The target is a bacterial YbjN domain-containing protein, and the binder is an antibody Fv, each of its chains numbered sequentially.

Target sequence: MMMNFLEFVSQKAQACGWSISEVVSESMVSLNFSVEGRAEKVYVRPCGKTADDNTVIEFKSSGLVVPDDETLAHDLGFALLRRNGDMLMGHWGIEEVGGAQYFTIFVTQIANTMDMDEFKGAVNAILGERSRFNKVLQSATIGF

Starting design: VH: QVQLQQSDAELVKPGASVKISCKASGYTFTKYSMHWAKQKPEQGLEWIGYITPRSGKTKYNEKFKGKATLTADKSSSTAYMQLNSLTSEDSAVYFCKRLWPPHWGQGTTLTVSS VL: DIQMTQSPASLSVSVGETVTITCRASENINNFLAWYQQKQGKSPQLLVYAAKKLADGVPSRFSGSGSGTQYSLKINSLQSEDFGSYYCQHADFNYRTFGGGTRLEIK

The site on the target includes an acidic loop and helix (D68, D69, E70, D75), hydrophobic L64 and L72, basic R38, and the stretch from N134 to the terminal F144. All structures and binding effects here are computed predictions, not measurements. Each step is compared with the reference, the best design up to that point.

## Step 1

Which better describes heavy-chain K31R with light-chain A50P: a stronger predicted binder than the reference, or a weaker one? A far weaker one.

In the reference, heavy-chain K31 hydrogen-bonds through its backbone to target T71, and light-chain A50 rests against target Q138. The variant has no reliable pose. Proline may strain its loop, but neither substitution is tested alone.

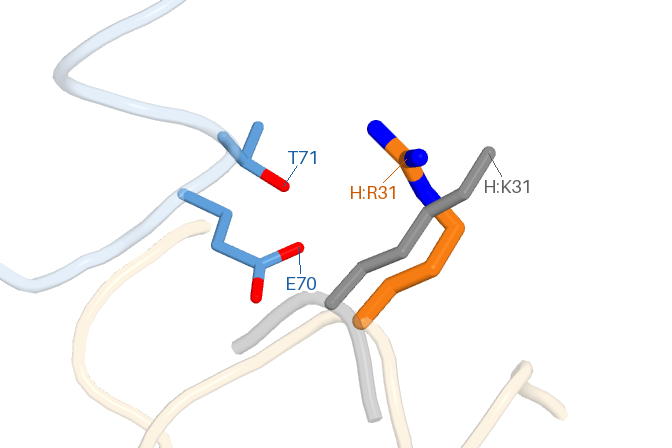
Heavy-chain K31R, overlaid on the earlier pose near target E70 and T71, with the old side chain gray, the new one orange and the target blue. Here and below, any dashes link polar atoms that lie close in one sampled model; some don't hold up in repeat predictions, and the text doesn't count them.

## Step 2

With heavy-chain S33K, is the binder predicted to become less sticky? Yes, much less.

Heavy-chain S33 hydrogen-bonds to target D69 through both backbone and side chain. Lysine offers a complementary charge, yet the model cannot place the variant confidently. The position probably lacks room for a long side chain.

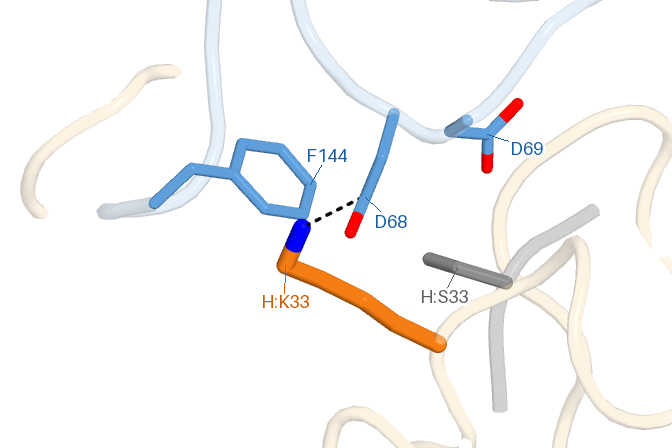
Heavy-chain S33K with target D68, D69 and F144.

## Step 3

Is the variant with heavy-chain W100Y and light-chain N30T predicted to hold on as well as before? Yes, and even better.

Heavy-chain Y100 keeps tryptophan's packing on target T71 and L72, gives up A140 and I142, and adds a hydrogen bond to D75. Light-chain T30 hydrogen-bonds to target R38, where asparagine only packed, and keeps the backbone bond to Q138. Either new bond could contribute, and both substitutions enter the reference.

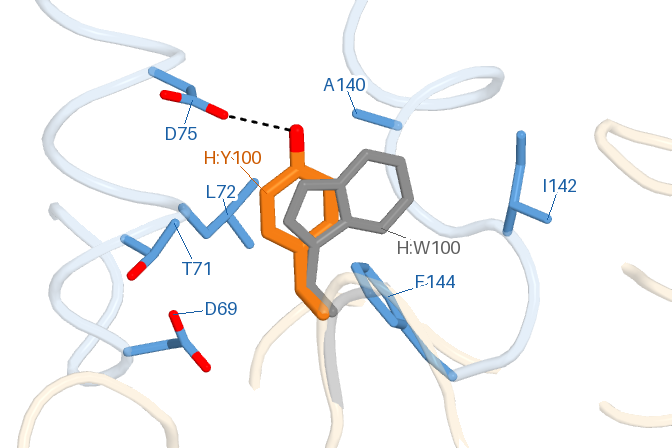
Heavy-chain W100Y with target T71, L72, D75, A140 and I142.

## Step 4

Does light-chain D92R give a stronger or a weaker predicted binder? A far weaker one.

Light-chain D92 only grazes target T141, yet arginine leaves the complex without a dependable pose. The contacts do not explain this; the charge reversal or extra bulk may disturb the binder's own loop.

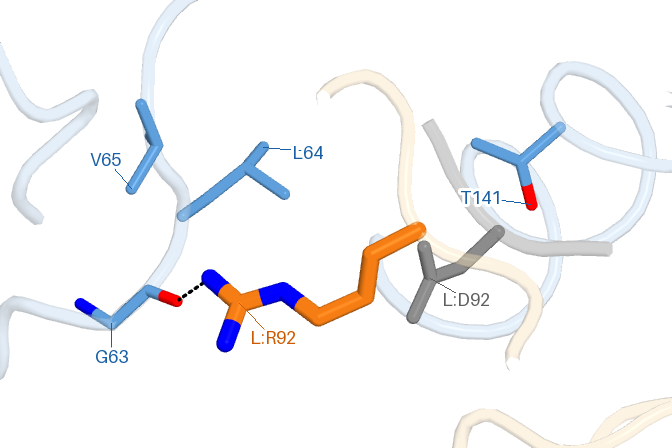
Light-chain D92R with target L64, V65 and T141.

## Step 5

Do heavy-chain R54K and light-chain F32W make the binder less sticky in the model? Yes, less sticky.

Heavy-chain K54 keeps the salt bridge to target E70 but loses arginine's packing there. Light-chain W32 lies against target L137 and Q138, as phenylalanine does. The lost packing or the larger ring could be responsible.

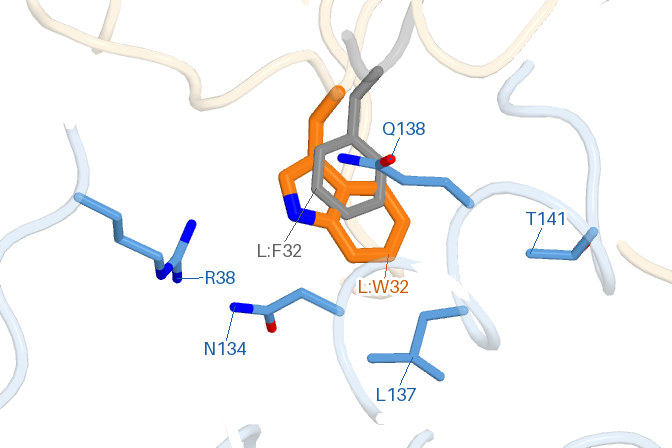
Light-chain F32W with target L137, Q138 and T141.

## Step 6

With light-chain T30R, is the binder expected to hold on as well? No, it holds on less well.

Threonine's hydrogen bond to target R38 gives way to two positive side chains close together, which probably repel. The backbone bond to target Q138 survives, but heavy-chain K31 and S33 lose backbone bonds to target T71 and D69.

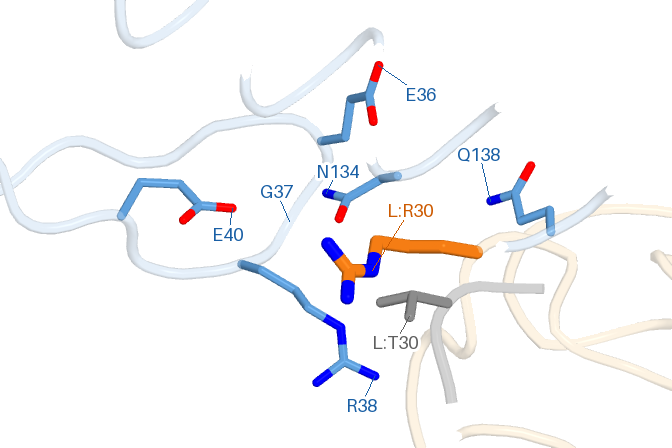
Light-chain T30R with target R38 and Q138.

## Step 7

Is the combination of heavy-chain Y100L and light-chain F32W predicted to bind more strongly or more weakly? Far more weakly.

No trustworthy pose emerges. Leucine cannot reproduce tyrosine's hydrogen bond to target D75, and has no ring to lay against T71 and L72. Light-chain F32W also features in the milder setback of step 5, so it may share the blame.

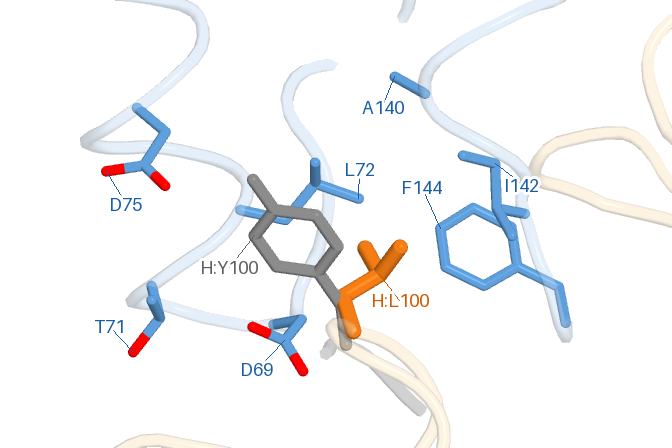
Heavy-chain Y100L, overlaid on the earlier pose near target T71, L72 and D75.

## Step 8

Does heavy-chain S33F make the modelled binder less sticky? Yes, far less.

Phenylalanine replaces the hydroxyl that bonds to target D69 with a bulky nonpolar ring, and the binding pose becomes uncertain. Together with step 2, this suggests a tight site suited to a small polar residue.

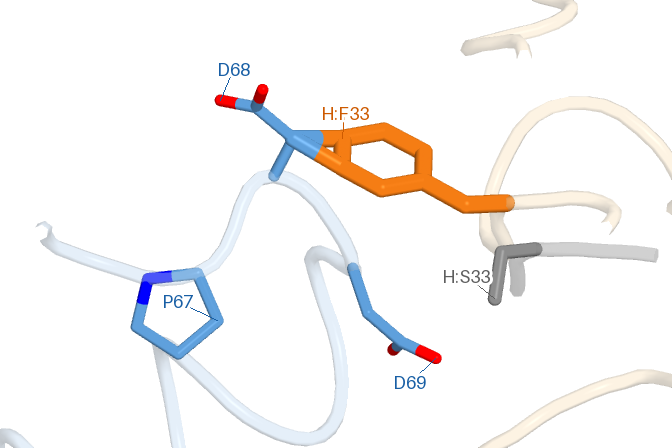
Heavy-chain S33F with target P67, D68 and D69.

## Step 9

With heavy-chain S33G and R54N, does the predicted hold stay as good? No, it is much poorer.

Glycine has no side chain to bond to target D69, and neutral asparagine cannot form the salt bridge to E70. The variant finds no convincing pose. Two links to the acidic patch go at once, so their shares cannot be separated.

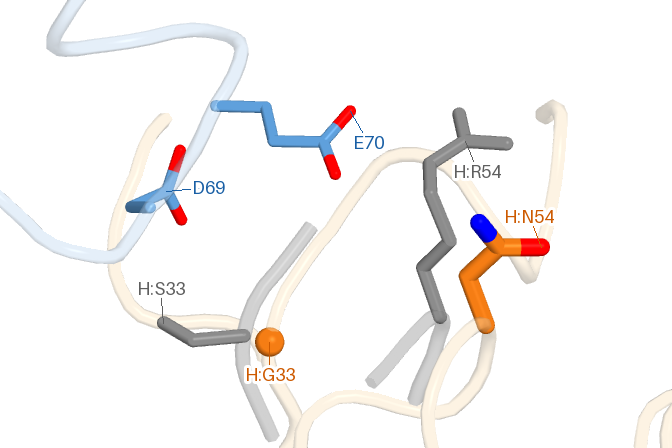
Heavy-chain S33G and R54N, overlaid on the earlier pose near target D69 and E70.

## Step 10

Which describes light-chain N94H with R96M: stronger predicted binding, or weaker? Stronger.

Light-chain N94 has no lasting contact in the reference, whereas histidine packs against target V65. Light-chain M96 only brushes target F144, giving up arginine's packing and backbone hydrogen bond, but light-chain Y36 now bonds to that backbone. The new packing or this exchange of partners may explain the gain. Both substitutions are carried forward.

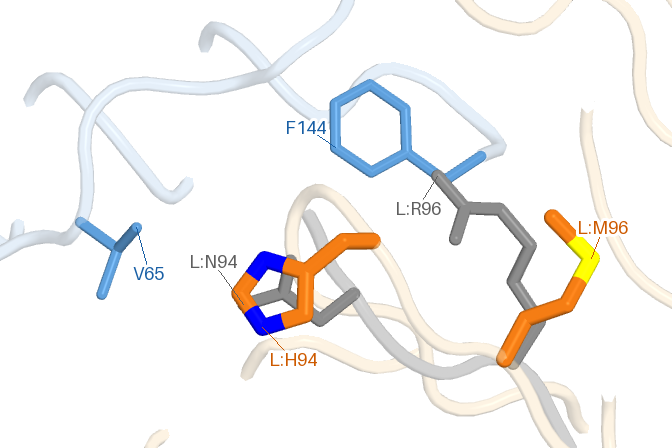
Light-chain N94H and R96M with target V65 and F144.

## Step 11

Are light-chain Y49L and F93I expected to make the binder less sticky? No, it is about equally sticky.

Light-chain L49 keeps the contact with target I142 and adds S139. Light-chain I93 retains target L64, P67 and F144 but, being smaller, no longer reaches L72, L137 or T141. The effects may offset each other, or both may be small. The reference stays unchanged.

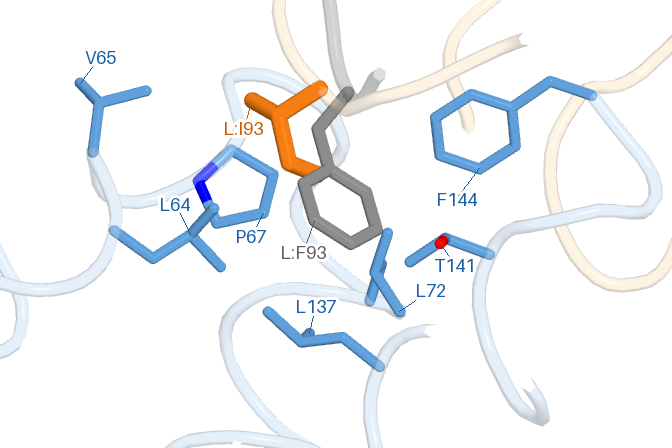
Light-chain F93I with target L64, P67, L72, L137 and F144.

## Step 12

With light-chain A91I, is the binder predicted to hold on as well as before? Yes, and far better.

Alanine touches only target F144, while isoleucine packs against both T141 and F144. Heavy-chain P102 and light-chain Y36 also gain packing on F144, although hydrogen bonds to the target's G143 backbone are lost. The branched hydrophobic side chain probably fills spare space around the target's tail. This variant becomes the reference.

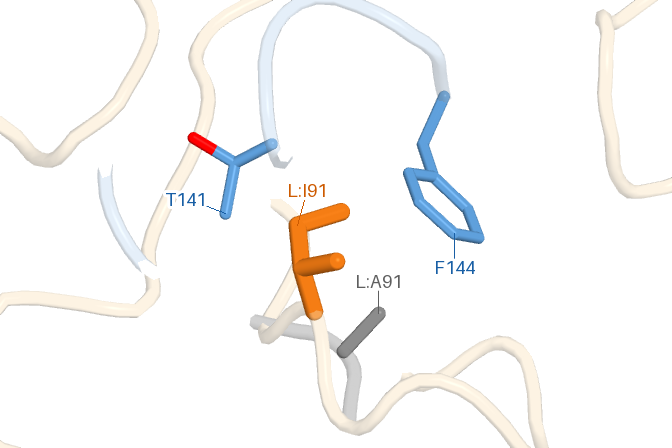
Light-chain A91I with target T141 and F144.

## Step 13

Is the heavy-chain Y100R variant a stronger or a weaker binder in the model? A weaker one.

Arginine turns the hydrogen bond to target D75 into a salt bridge and still touches L72 and F144. However, it loses packing on target T71, and heavy-chain K31 loses a hydrogen bond to that residue. A charge pair apparently cannot make up for the ring's fit.

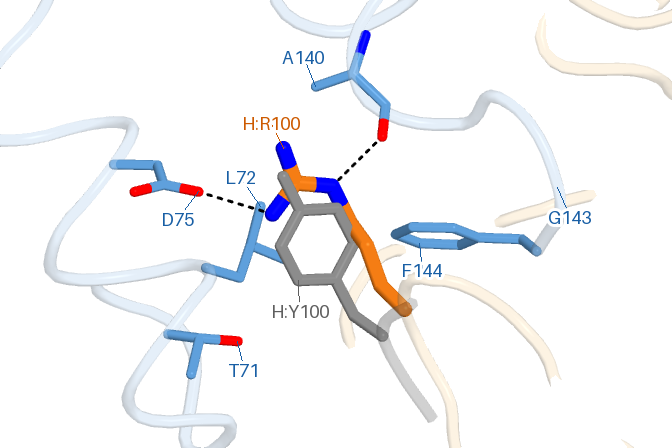
Heavy-chain Y100R with target T71, L72, D75 and F144.

## Step 14

Do light-chain F32Y and D92R lower the predicted stickiness? Yes, greatly.

Light-chain Y32 gains a hydrogen bond to target N134 and packing on T141, while light-chain R92 makes no stable contact. Light-chain N28 and H94 lose their bonds to the backbones of target G37 and V65. Since D92R alone is very damaging in step 4, it is the likelier cause.

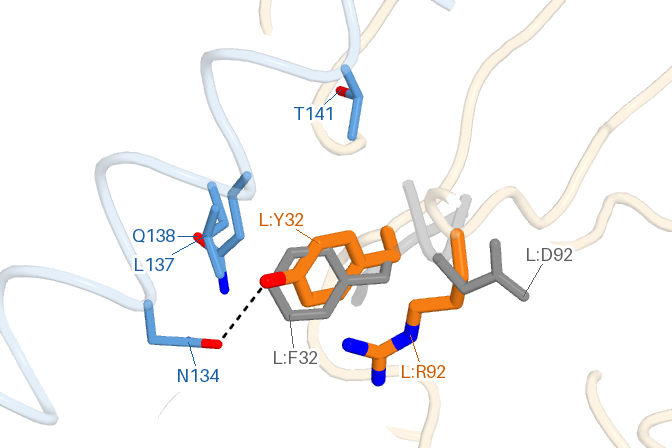
Light-chain F32Y and D92R with target N134, L137, Q138 and T141.

## Step 15

Does the variant with heavy-chain Y100W and light-chain Y49M keep its modelled hold? No, it holds on far less well.

Heavy-chain W100 packs against target D75 without a hydrogen bond and trades F144 for I142, which light-chain M49 no longer reaches. Heavy-chain K97 and L99 also lose touch with target F144. The result fits a preference for tyrosine at heavy-chain 100, though methionine may contribute.

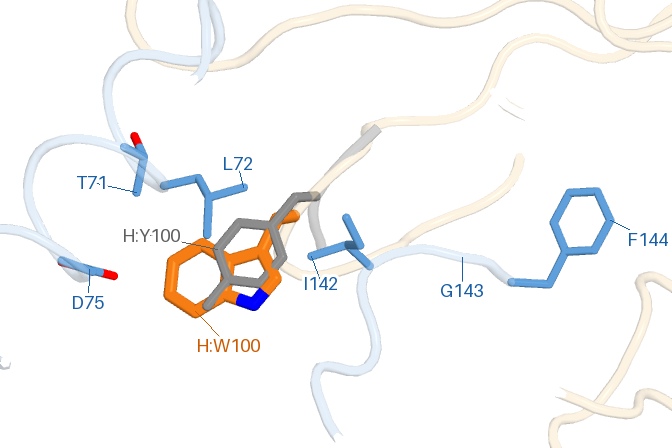
Heavy-chain Y100W with target T71, L72, D75, I142 and F144.

## Step 16

Does light-chain I91P strengthen or weaken predicted binding? It weakens it.

Proline still touches target T141 and F144, but the surrounding contacts thin out. Light-chain Y36 loses packing on F144, and light-chain Y49 and A50 lose contact with T141. Proline's compact, rigid ring probably supports this pocket less well than isoleucine.

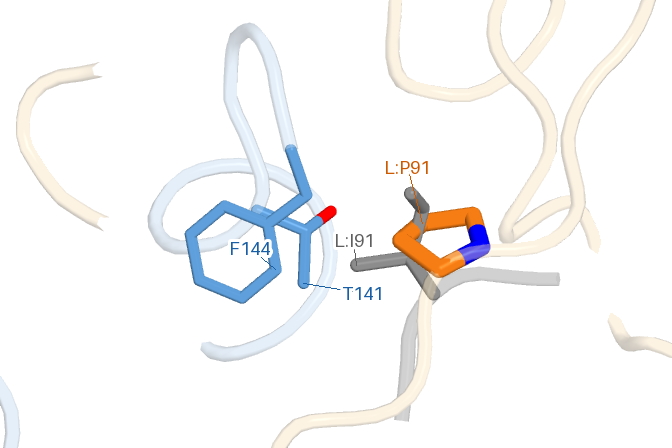
Light-chain I91P with target T141 and F144.

## Step 17

With heavy-chain L99F and light-chain Y49L, is the binder expected to become less sticky? Yes, less sticky.

Heavy-chain F99 packs on target L72 and I142 instead of F144, and heavy-chain K97 and Y100 also let go of F144. Light-chain L49 loses target I142. Because Y49L is part of the neutral pair in step 11, displacement of the tail by phenylalanine is a plausible but unproven cause.

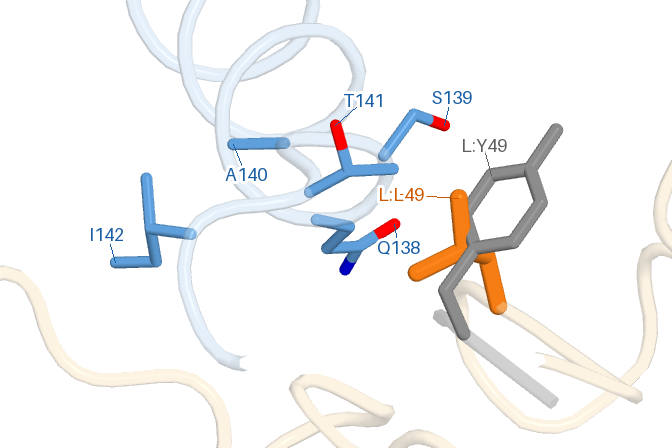
Light-chain Y49L with target S139, T141 and I142.

## What the target wants

The best design is the one from step 12, predicted to bind far better than the start. It carries heavy-chain W100Y and light-chain N30T, A91I, N94H and R96M.

Final design: VH: QVQLQQSDAELVKPGASVKISCKASGYTFTKYSMHWAKQKPEQGLEWIGYITPRSGKTKYNEKFKGKATLTADKSSSTAYMQLNSLTSEDSAVYFCKRLYPPHWGQGTTLTVSS VL: DIQMTQSPASLSVSVGETVTITCRASENITNFLAWYQQKQGKSPQLLVYAAKKLADGVPSRFSGSGSGTQYSLKINSLQSEDFGSYYCQHIDFHYMTFGGGTRLEIK

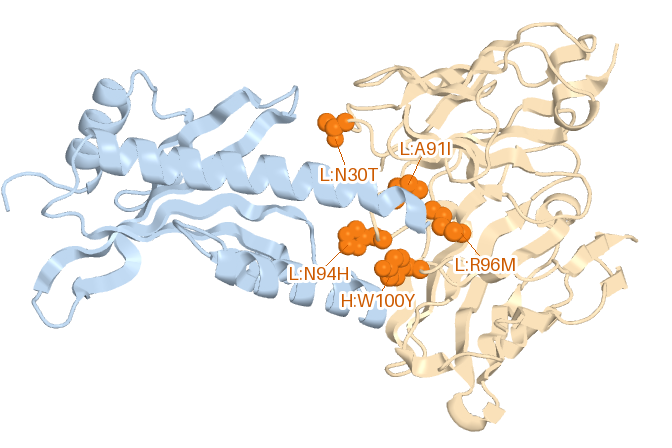
The whole final complex, with the target pale blue, the binder pale orange and side chains that differ from the start as orange spheres.

The predictions favor snug hydrophobic packing around the target's tail, T141 to F144. Isoleucine at light-chain 91 gives the clearest single gain, and it sits among heavy-chain L99 and P102 and light-chain Y36, Y49 and F93. Light-chain H94 with M96 also suits this region and the loop at target V65.

On the acidic side, they favor small, polar serine at heavy-chain 33 for target D69, with heavy-chain R54 and K57 retained opposite E70 and D68. Tyrosine at heavy-chain 100 combines a ring for target T71 and L72 with a hydroxyl for D75. Beside target R38, neutral threonine suits light-chain 30.

The predictions argue against bulk at heavy-chain 33, proline at light-chain 91, and arginine at heavy-chain 100 or light-chain 30 or 92. Here, a complementary charge is no substitute for a side chain that fits.